Mutating a nanobody against ribosomal protein eS24

The target is archaeal small ribosomal subunit protein eS24: MKIEYLERKENPLLNRTEVTALVHHEGPTPRRSEVKARISAELDADPDLVIVDKIEQEFGRPVSRCFVKIYKDRESLEKIEPEHKIRKNMEKKPEKDEGGSE

The starting binder is a nanobody, numbered sequentially along its chain: QVKLEESGGGLVQAGGSLRLSCAASGSTFSLNIMGWFRQAPGKEREFVADIFVGDGSTYYADSVKGRFTIYRDNYKNTVYLQMNSLKPEDTAVYYCNANNYLLRQEYWGQGTQVTVSS

The two are predicted to dock like this:
């Protein structure tokens, strides 16, 4: 996959950079973890501070629009992001079994 | 505003070739992608090929890979679709498309008819 960055905007009130990007893919819409890893590497950002907010595929075209947030620190990320969004952006870990306790 | 004008359509025998052109005019400096779609009678409009304005990367629908080539002339703001080894299934109206994804602005040409006879 290939990434074109459309806009990179600082949001000092929320201590984050807001990134809009296009992702070129030859297969299915890329997974959030794939986008996160690639954007973190290309922008030299700590993956633990990167939230892939949304991936939108364009109508039958091999392109997805991605919205990404890059926080200054973990405290700001955890204060601002909803818990479910944080979980979607985590690598798979053993504590996933704990979700089965109702 | 962006205006797209297609040309190069026509009637061709199976196995033949055509080259479509799409000339873009107006505020073209912010376009991210230009490409081609096609629509056969009674069918949904379908993706054919894209070219990315920034780095020139190209992408094709599986049905046209190896037969069609999209390329761009930066000096003329013109995108071309070279169509080789044409089949009757390629018969359709071909539409040029251009996008500015940051501003969510999409532009379409009026279409050019391609008819492939057996």
């Amino acid at each position: 996959m290939k990434i074109e960055y459309l806009e990179r905007k600082e949001n000092p009130l929320l201590n984050r950079t807001e990134v809009t990007a296009l992702v070129h893919h030859e297969g299915p819409t890329p997974r959030r973890s794939e986008v996160k890893a690639r954007i973190s590497a290309e922008l030299d950002a700590d993956p633990d501070l990167v939230i892939v907010d949304k991936i939108e595929q364009e109508f039958g075209r091999p392109v997805s629009r991605c919205f990404v947030k890059i926080y200054k620190d973990r405290e700001s990320l955890e204060k601002i992001e909803p818990e479910h969004k944080i979980r979607k952006n985590m690598e798979k870990k053993p504590e996933k079994d704990e979700g089965g306790s109702e | 505003q962006v205006k797209l004008e297609e040309s190069g359509g026509g009637l061709v025998q199976a196995g033949g070739s055509l080259r479509l052109s799409c000339a873009a005019s107006g505020s073209t400096f912010s376009l991210n992608i230009m490409g081609w779609f096609r629509q056969a009678p009674g069918k949904e409009r379908e993706f054919v090929a894209d070219i990315f304005v920034g780095d020139g990367s190209t992408y094709y629908a599986d049905s046209v890979k190896g037969r069609f080539t999209i390329y761009r002339d930066n000096y003329k703001n013109t995108v071309y679709l070279q169509m080789n080894s044409l089949k009757p299934e390629d018969t359709a109206v071909y539409y040029c498309n251009a996008n500015n994804y940051l501003l969510r602005q999409e532009y379409w040409g009026q279409g050019t008819q391609v008819t492939v006879s057996s």

All structures and binding effects described here, however plausible, are computed rather than measured.

1. Q: Would ordering V53W with D55T give me a better predicted binder than the starting design? A: Yes, a better one, which becomes the reference. In CDR2, D55 gives up a salt bridge to target K2, and T55 instead hydrogen-bonds to target E4, partly through backbone atoms. Binder S57 loses its bond to target K2, while binder N32, D50 and F52 gain contacts with target L6, H24 and K2, respectively. W53 only grazes target E4, though neither mutation is tested alone.

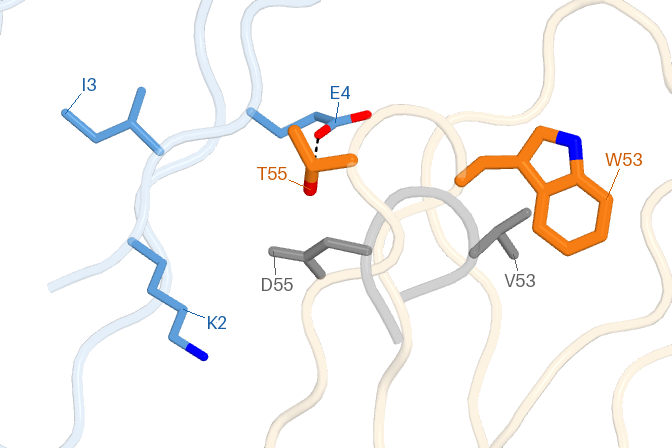
D55T and V53W near target K2, I3 and E4, with old side chains gray, new ones orange and target residues blue. In every panel, a dashed line is a polar contact in that particular model; some don't hold up in repeat predictions, and the text doesn't count them.

2. Q: Which direction does predicted binding move with Y59E? A: Sharply downward. Binder Y59 in CDR2 lies against target H24, H25 and E26, and the variant cannot be placed reliably on the target. Glutamate probably fails because it removes a broad ring and brings negative charge toward target E26.

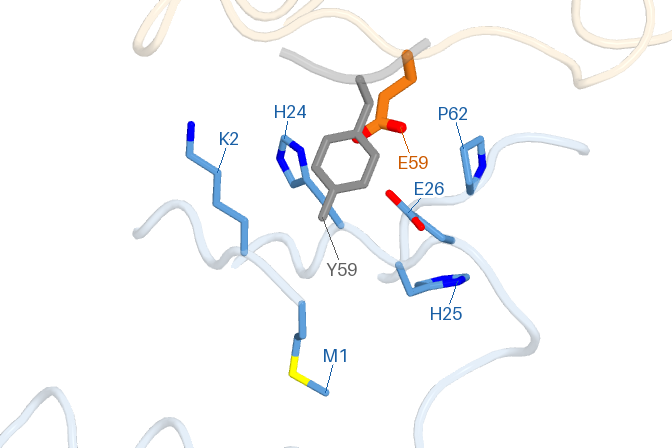
Y59E beside target H24, H25, E26 and P62.

3. Q: Consider W53H, Y101F, L102R and R104D. Do they raise, lower or preserve predicted binding? A: They lower it greatly, and no dependable complex emerges. In the reference's CDR3, Y101 hydrogen-bonds to target R61, L102 rests on target E7 and T20, and R104 pairs with target E56. Removing a hydroxyl, adding a charge and reversing another could each hurt.

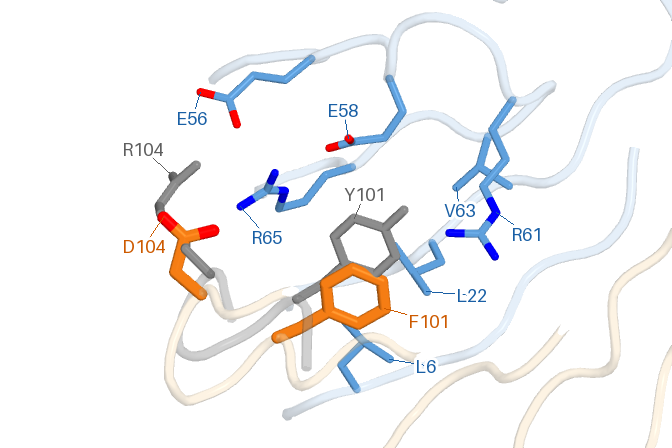
Y101F and R104D overlaid on the reference pose, near target E56, E58, R61 and R65.

4. Q: Do I33L, W53M, Y101N and L102I leave predicted binding unchanged? A: No, it falls steeply, and the binder's placement becomes uncertain. Asparagine is probably too small to replace the binder's Y101 ring against target L22, E58 and R65, but the other three mutations may contribute.

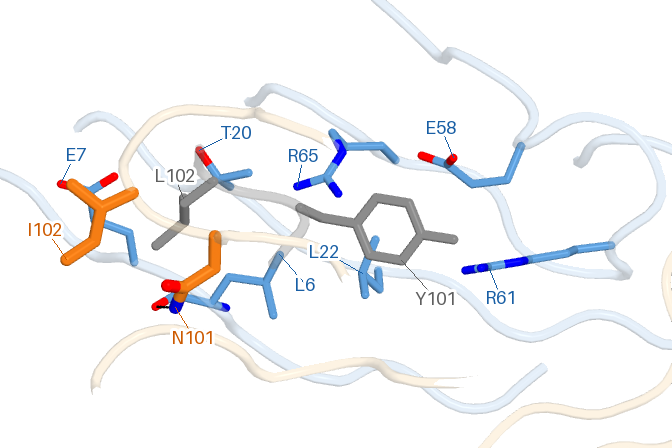
Y101N and L102I among target E7, T20, L22, E58 and R65.

5. Q: Would ordering N32V be expected to give me a better binder than I have now? A: No, a much worse one. Binder N32 in CDR1 sits against target L6. Valine might seem a natural partner for leucine, yet no convincing bound arrangement results. That contact does not explain the loss; perhaps asparagine supports the loop's shape.

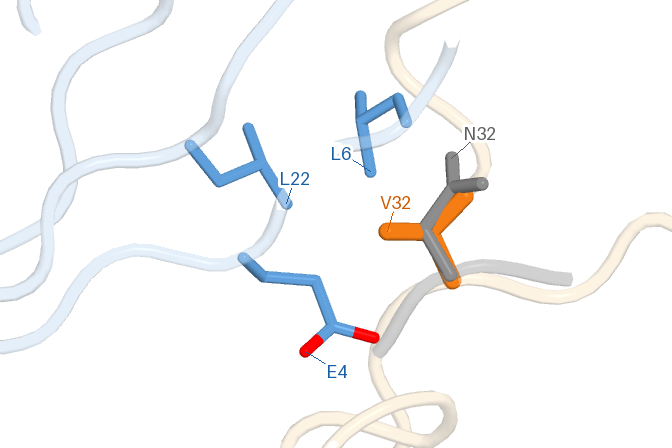
N32V overlaid on the reference pose, near target E4, L6 and L22.

6. Q: Which way does modelled binding move with Y101I? A: Far downward, with no trustworthy pose. Binder Y101 spans target L22, E58 and R65, hydrogen-bonds to target R61 and makes a backbone hydrogen bond with target R65. Isoleucine has neither ring nor hydroxyl, so hydrophobicity alone appears insufficient here.

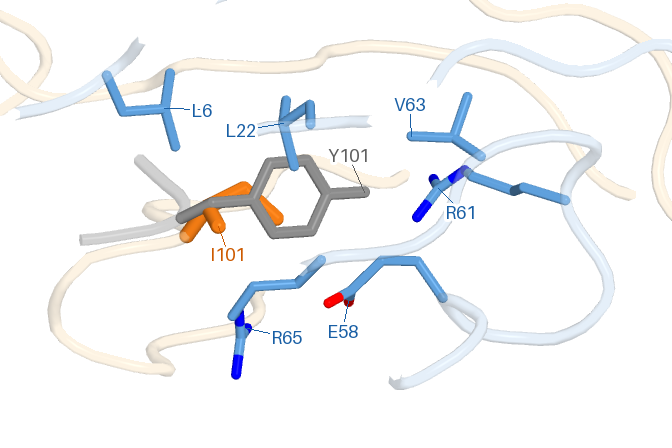
Y101I among target L22, E58, R61 and R65.

7. Q: Consider N99S. Does it raise, lower or preserve computed binding? A: It lowers it. In CDR3, N99 only brushes target R61, whereas S99 hydrogen-bonds to it. However, that arginine loses its packing with binder D50 and its hydrogen bond with binder Y101. The new bond seems to come at the expense of a better arrangement.

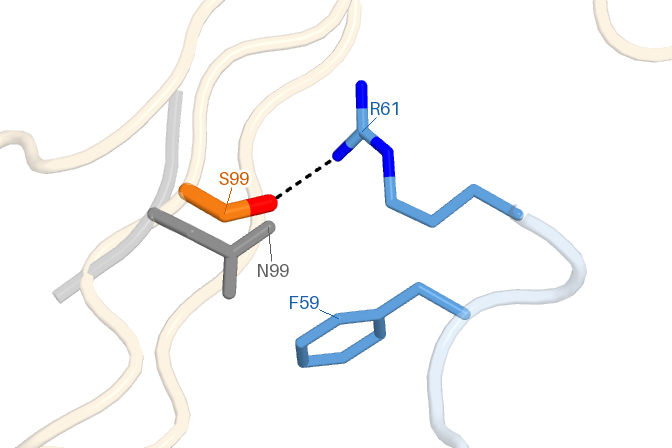
N99S beside target F59 and R61.

8. Q: Do F52P, Y101W, L102V and R104K leave predicted binding unchanged? A: No, it drops a long way, and the variant finds no clear seat. Binder F52 covers target K2, E4, L22 and H24 in the reference. Proline may distort CDR2, and tryptophan may crowd the tyrosine's site, but the effects cannot be separated.

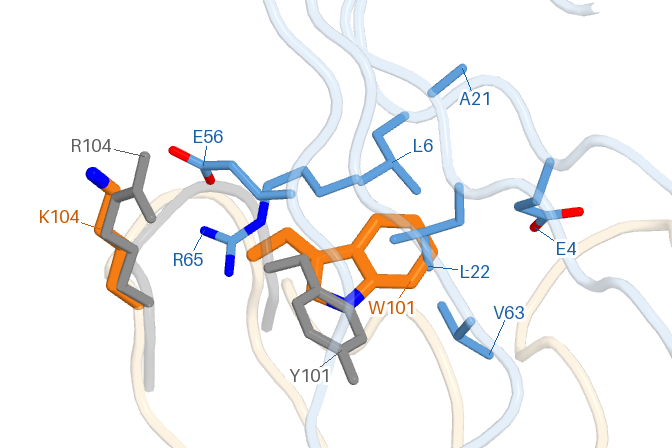
Y101W and R104K overlaid on the reference pose, near target L22, E56 and R65.

9. Q: Would ordering I33L, M34V, F52S and E106Q give me a better predicted binder? A: Yes, a far better one, and all four enter the reference. Binder I33 leaned on target R61, whereas L33 meets target L22 and H24, which binder F52 used to cover. The small S52 hydrogen-bonds to target E4, so leucine plausibly fills space the ring vacates. Binder V34 has no lasting target contact, and Q106 just reaches target E58. Elsewhere, binder F47 gains packing with target R61 and binder Y101 a hydrogen bond to target E58, while CDR2 loses a bond to target H24 and its backbone bonds to target E4. No single mutation can take the credit.

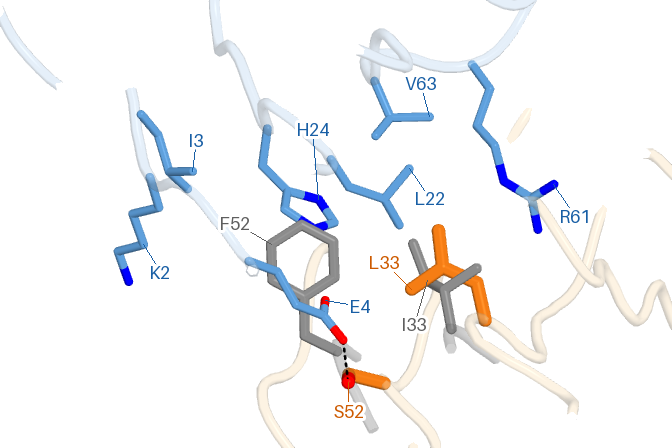
F52S and I33L near target E4, L22, H24 and R61.

10. Q: Which direction does predicted binding move with Y101W and L102R? A: Steeply downward, leaving the complex poorly defined. Tryptophan lacks the hydroxyl of binder Y101, a residue now hydrogen-bonded to target E58. Arginine could in principle pair with target E7, but may fit badly where binder L102 nestles against target L6, E7 and T20.

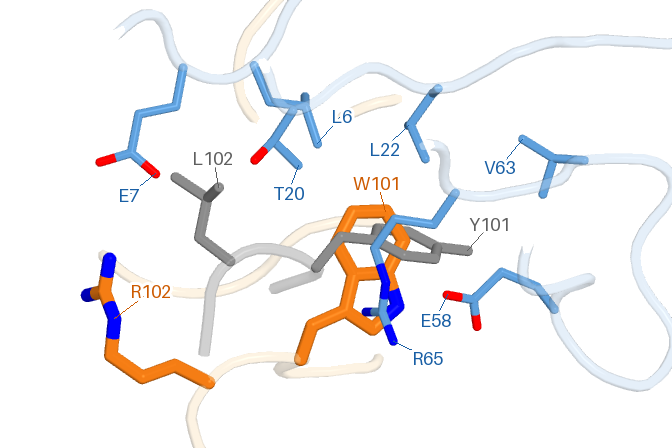
Y101W and L102R among target L6, E7, T20, L22 and E58.

11. Q: Consider N32L, L33M, S52G and N99G. Do they raise, lower or preserve modelled binding? A: They lower it severely, and no reliable pose remains. The glycines remove binder S52 and N99, which hydrogen-bond to target E4 and E58, and may loosen both loops. The CDR1 mutations also alter the side chains facing target L6, L22 and H24.

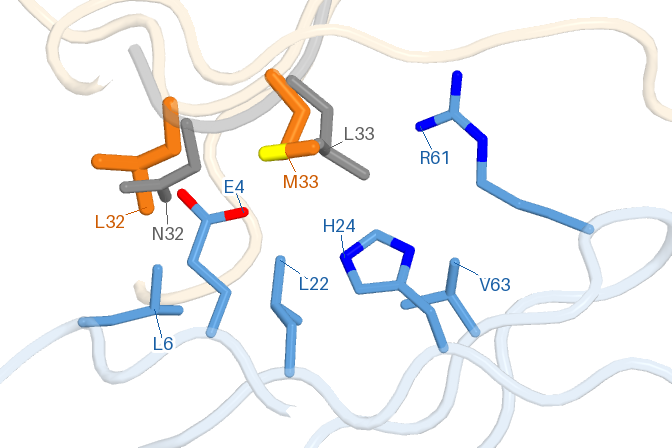
L33M and N32L near target L6, L22 and H24.

12. Q: Do N32S, G35R, S52E and T55I leave computed binding unchanged? A: No, it falls heavily, without a credible docked structure. S52E puts an acid where the binder hydrogen-bonded to target E4, and G35R puts a bulky positive side chain near target R61. Repulsion at either site is a reasonable but untested explanation.

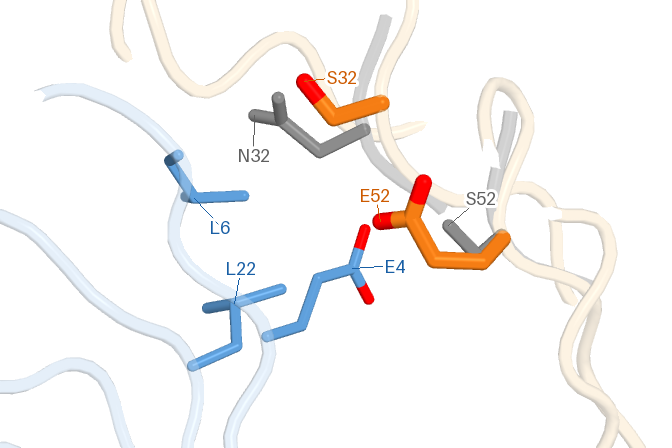
S52E and N32S overlaid on the reference pose, near target E4, L6 and L22.

13. Q: Would ordering L33I, S52G, N97Q and R104Y give me a better predicted binder? A: No, a far worse one. Binder I33 still touches target L22 and H24, and binder Q97 keeps the hydrogen bond to target R61. Binder Y104 replaces a salt bridge to target E56 with hydrogen bonds to target E56 and R65, while G52 loses the bond to target E4. These modest differences do not clearly account for so large a drop.

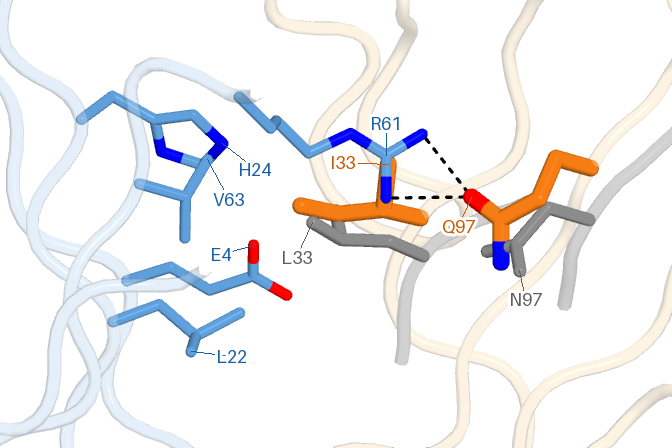
L33I and N97Q near target L22, H24 and R61.

14. Q: Which way does predicted binding move with R104S? A: Upward, and this variant becomes the reference. Binder R104 forms a salt bridge with target E56 but lies near the positive target residues K54 and R65. Serine gives up the bridge and hydrogen-bonds to target R65, so relief of repulsion probably outweighs the loss. Aspartate and tyrosine also removed the positive charge, but their accompanying mutations may have hidden any benefit.

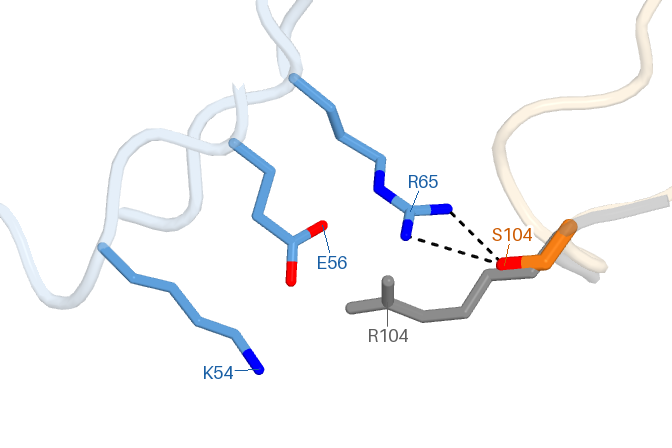
R104S beside target K54, E56 and R65.

15. Q: Consider N32D. Does it raise, lower or preserve predicted binding? A: It lowers it greatly. The binder shifts, and D32, instead of resting on target L6, hydrogen-bonds to target S33 near the like-charged target E34. Binder T55 also loses contact with target E4. Since aspartate matches asparagine's size and valine also failed, this position seems to favor a neutral amide.

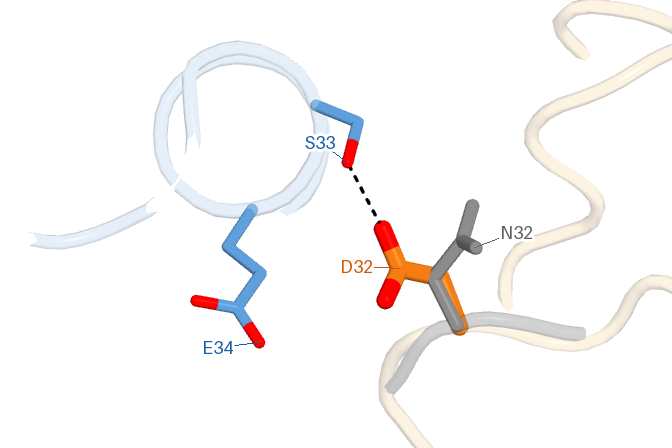
N32D near target S33 and E34, with the earlier binder overlaid on the variant's pose.

16. Q: Do S30R and S57E leave predicted binding unchanged? A: Yes, about unchanged, so the reference stays. Binder position 30 makes no persistent target contact with either side chain. Binder E57 gains a salt bridge to target K2 where serine had no steady partner, but exposed charge pairs often add little because water competes for them.

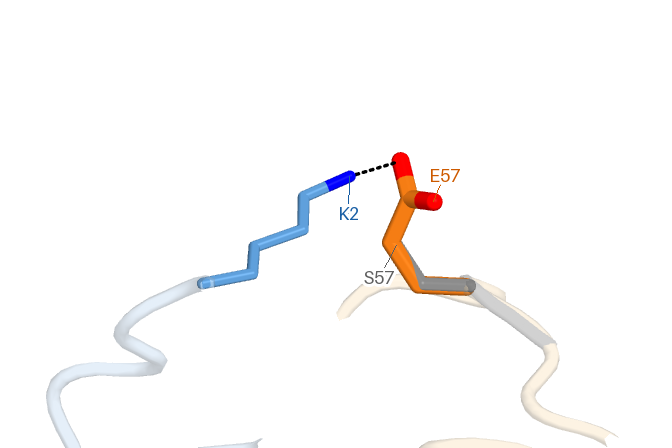
S57E beside target K2.

The best design is variant 14, carrying I33L, M34V, F52S, V53W, D55T, R104S and E106Q. It is predicted to bind far better than the start, with moderate confidence in the modelled interface.

Its sequence is: QVKLEESGGGLVQAGGSLRLSCAASGSTFSLNLVGWFRQAPGKEREFVADISWGTGSTYYADSVKGRFTIYRDNYKNTVYLQMNSLKPEDTAVYYCNANNYLLSQQYWGQGTQVTVSS

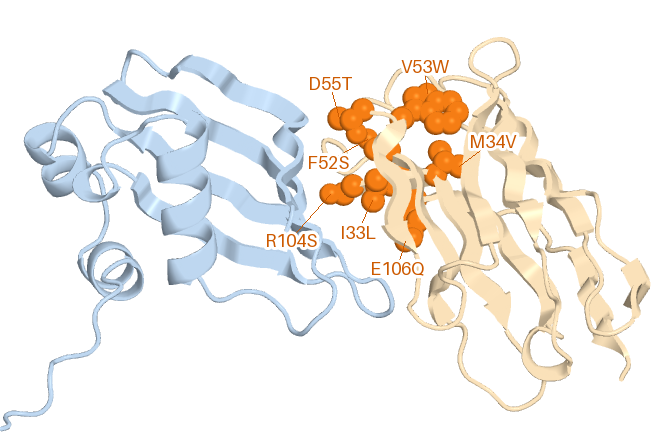
The final complex, with the target pale blue, the binder pale orange and side chains that differ from the start as orange spheres.

Against this target, the predictions favor covering the nonpolar side chains on its strands. That means leucine at binder position 33 against target L22, H24 and V63, leucine at 102 against target L6, E7 and T20, and asparagine at 32 beside target L6. Single mutations argue for keeping two binder tyrosines: Y101 across target L22, E58 and R65, and Y59 on target H24. Target R61 is held by the binder's aromatic F37 and F47, acidic D50 and hydrogen-bonding N97.

The predictions also favor small, neutral, polar side chains at binder position 104, facing target R65, and, on evidence from combined mutations only, at 52 and 55, facing target E4. They disfavor acids at binder positions 32 and 59, valine at 32, serine at 99 and replacement of Y101. An added hydrogen bond or salt bridge is no guarantee of a predicted gain, especially when it displaces existing contacts.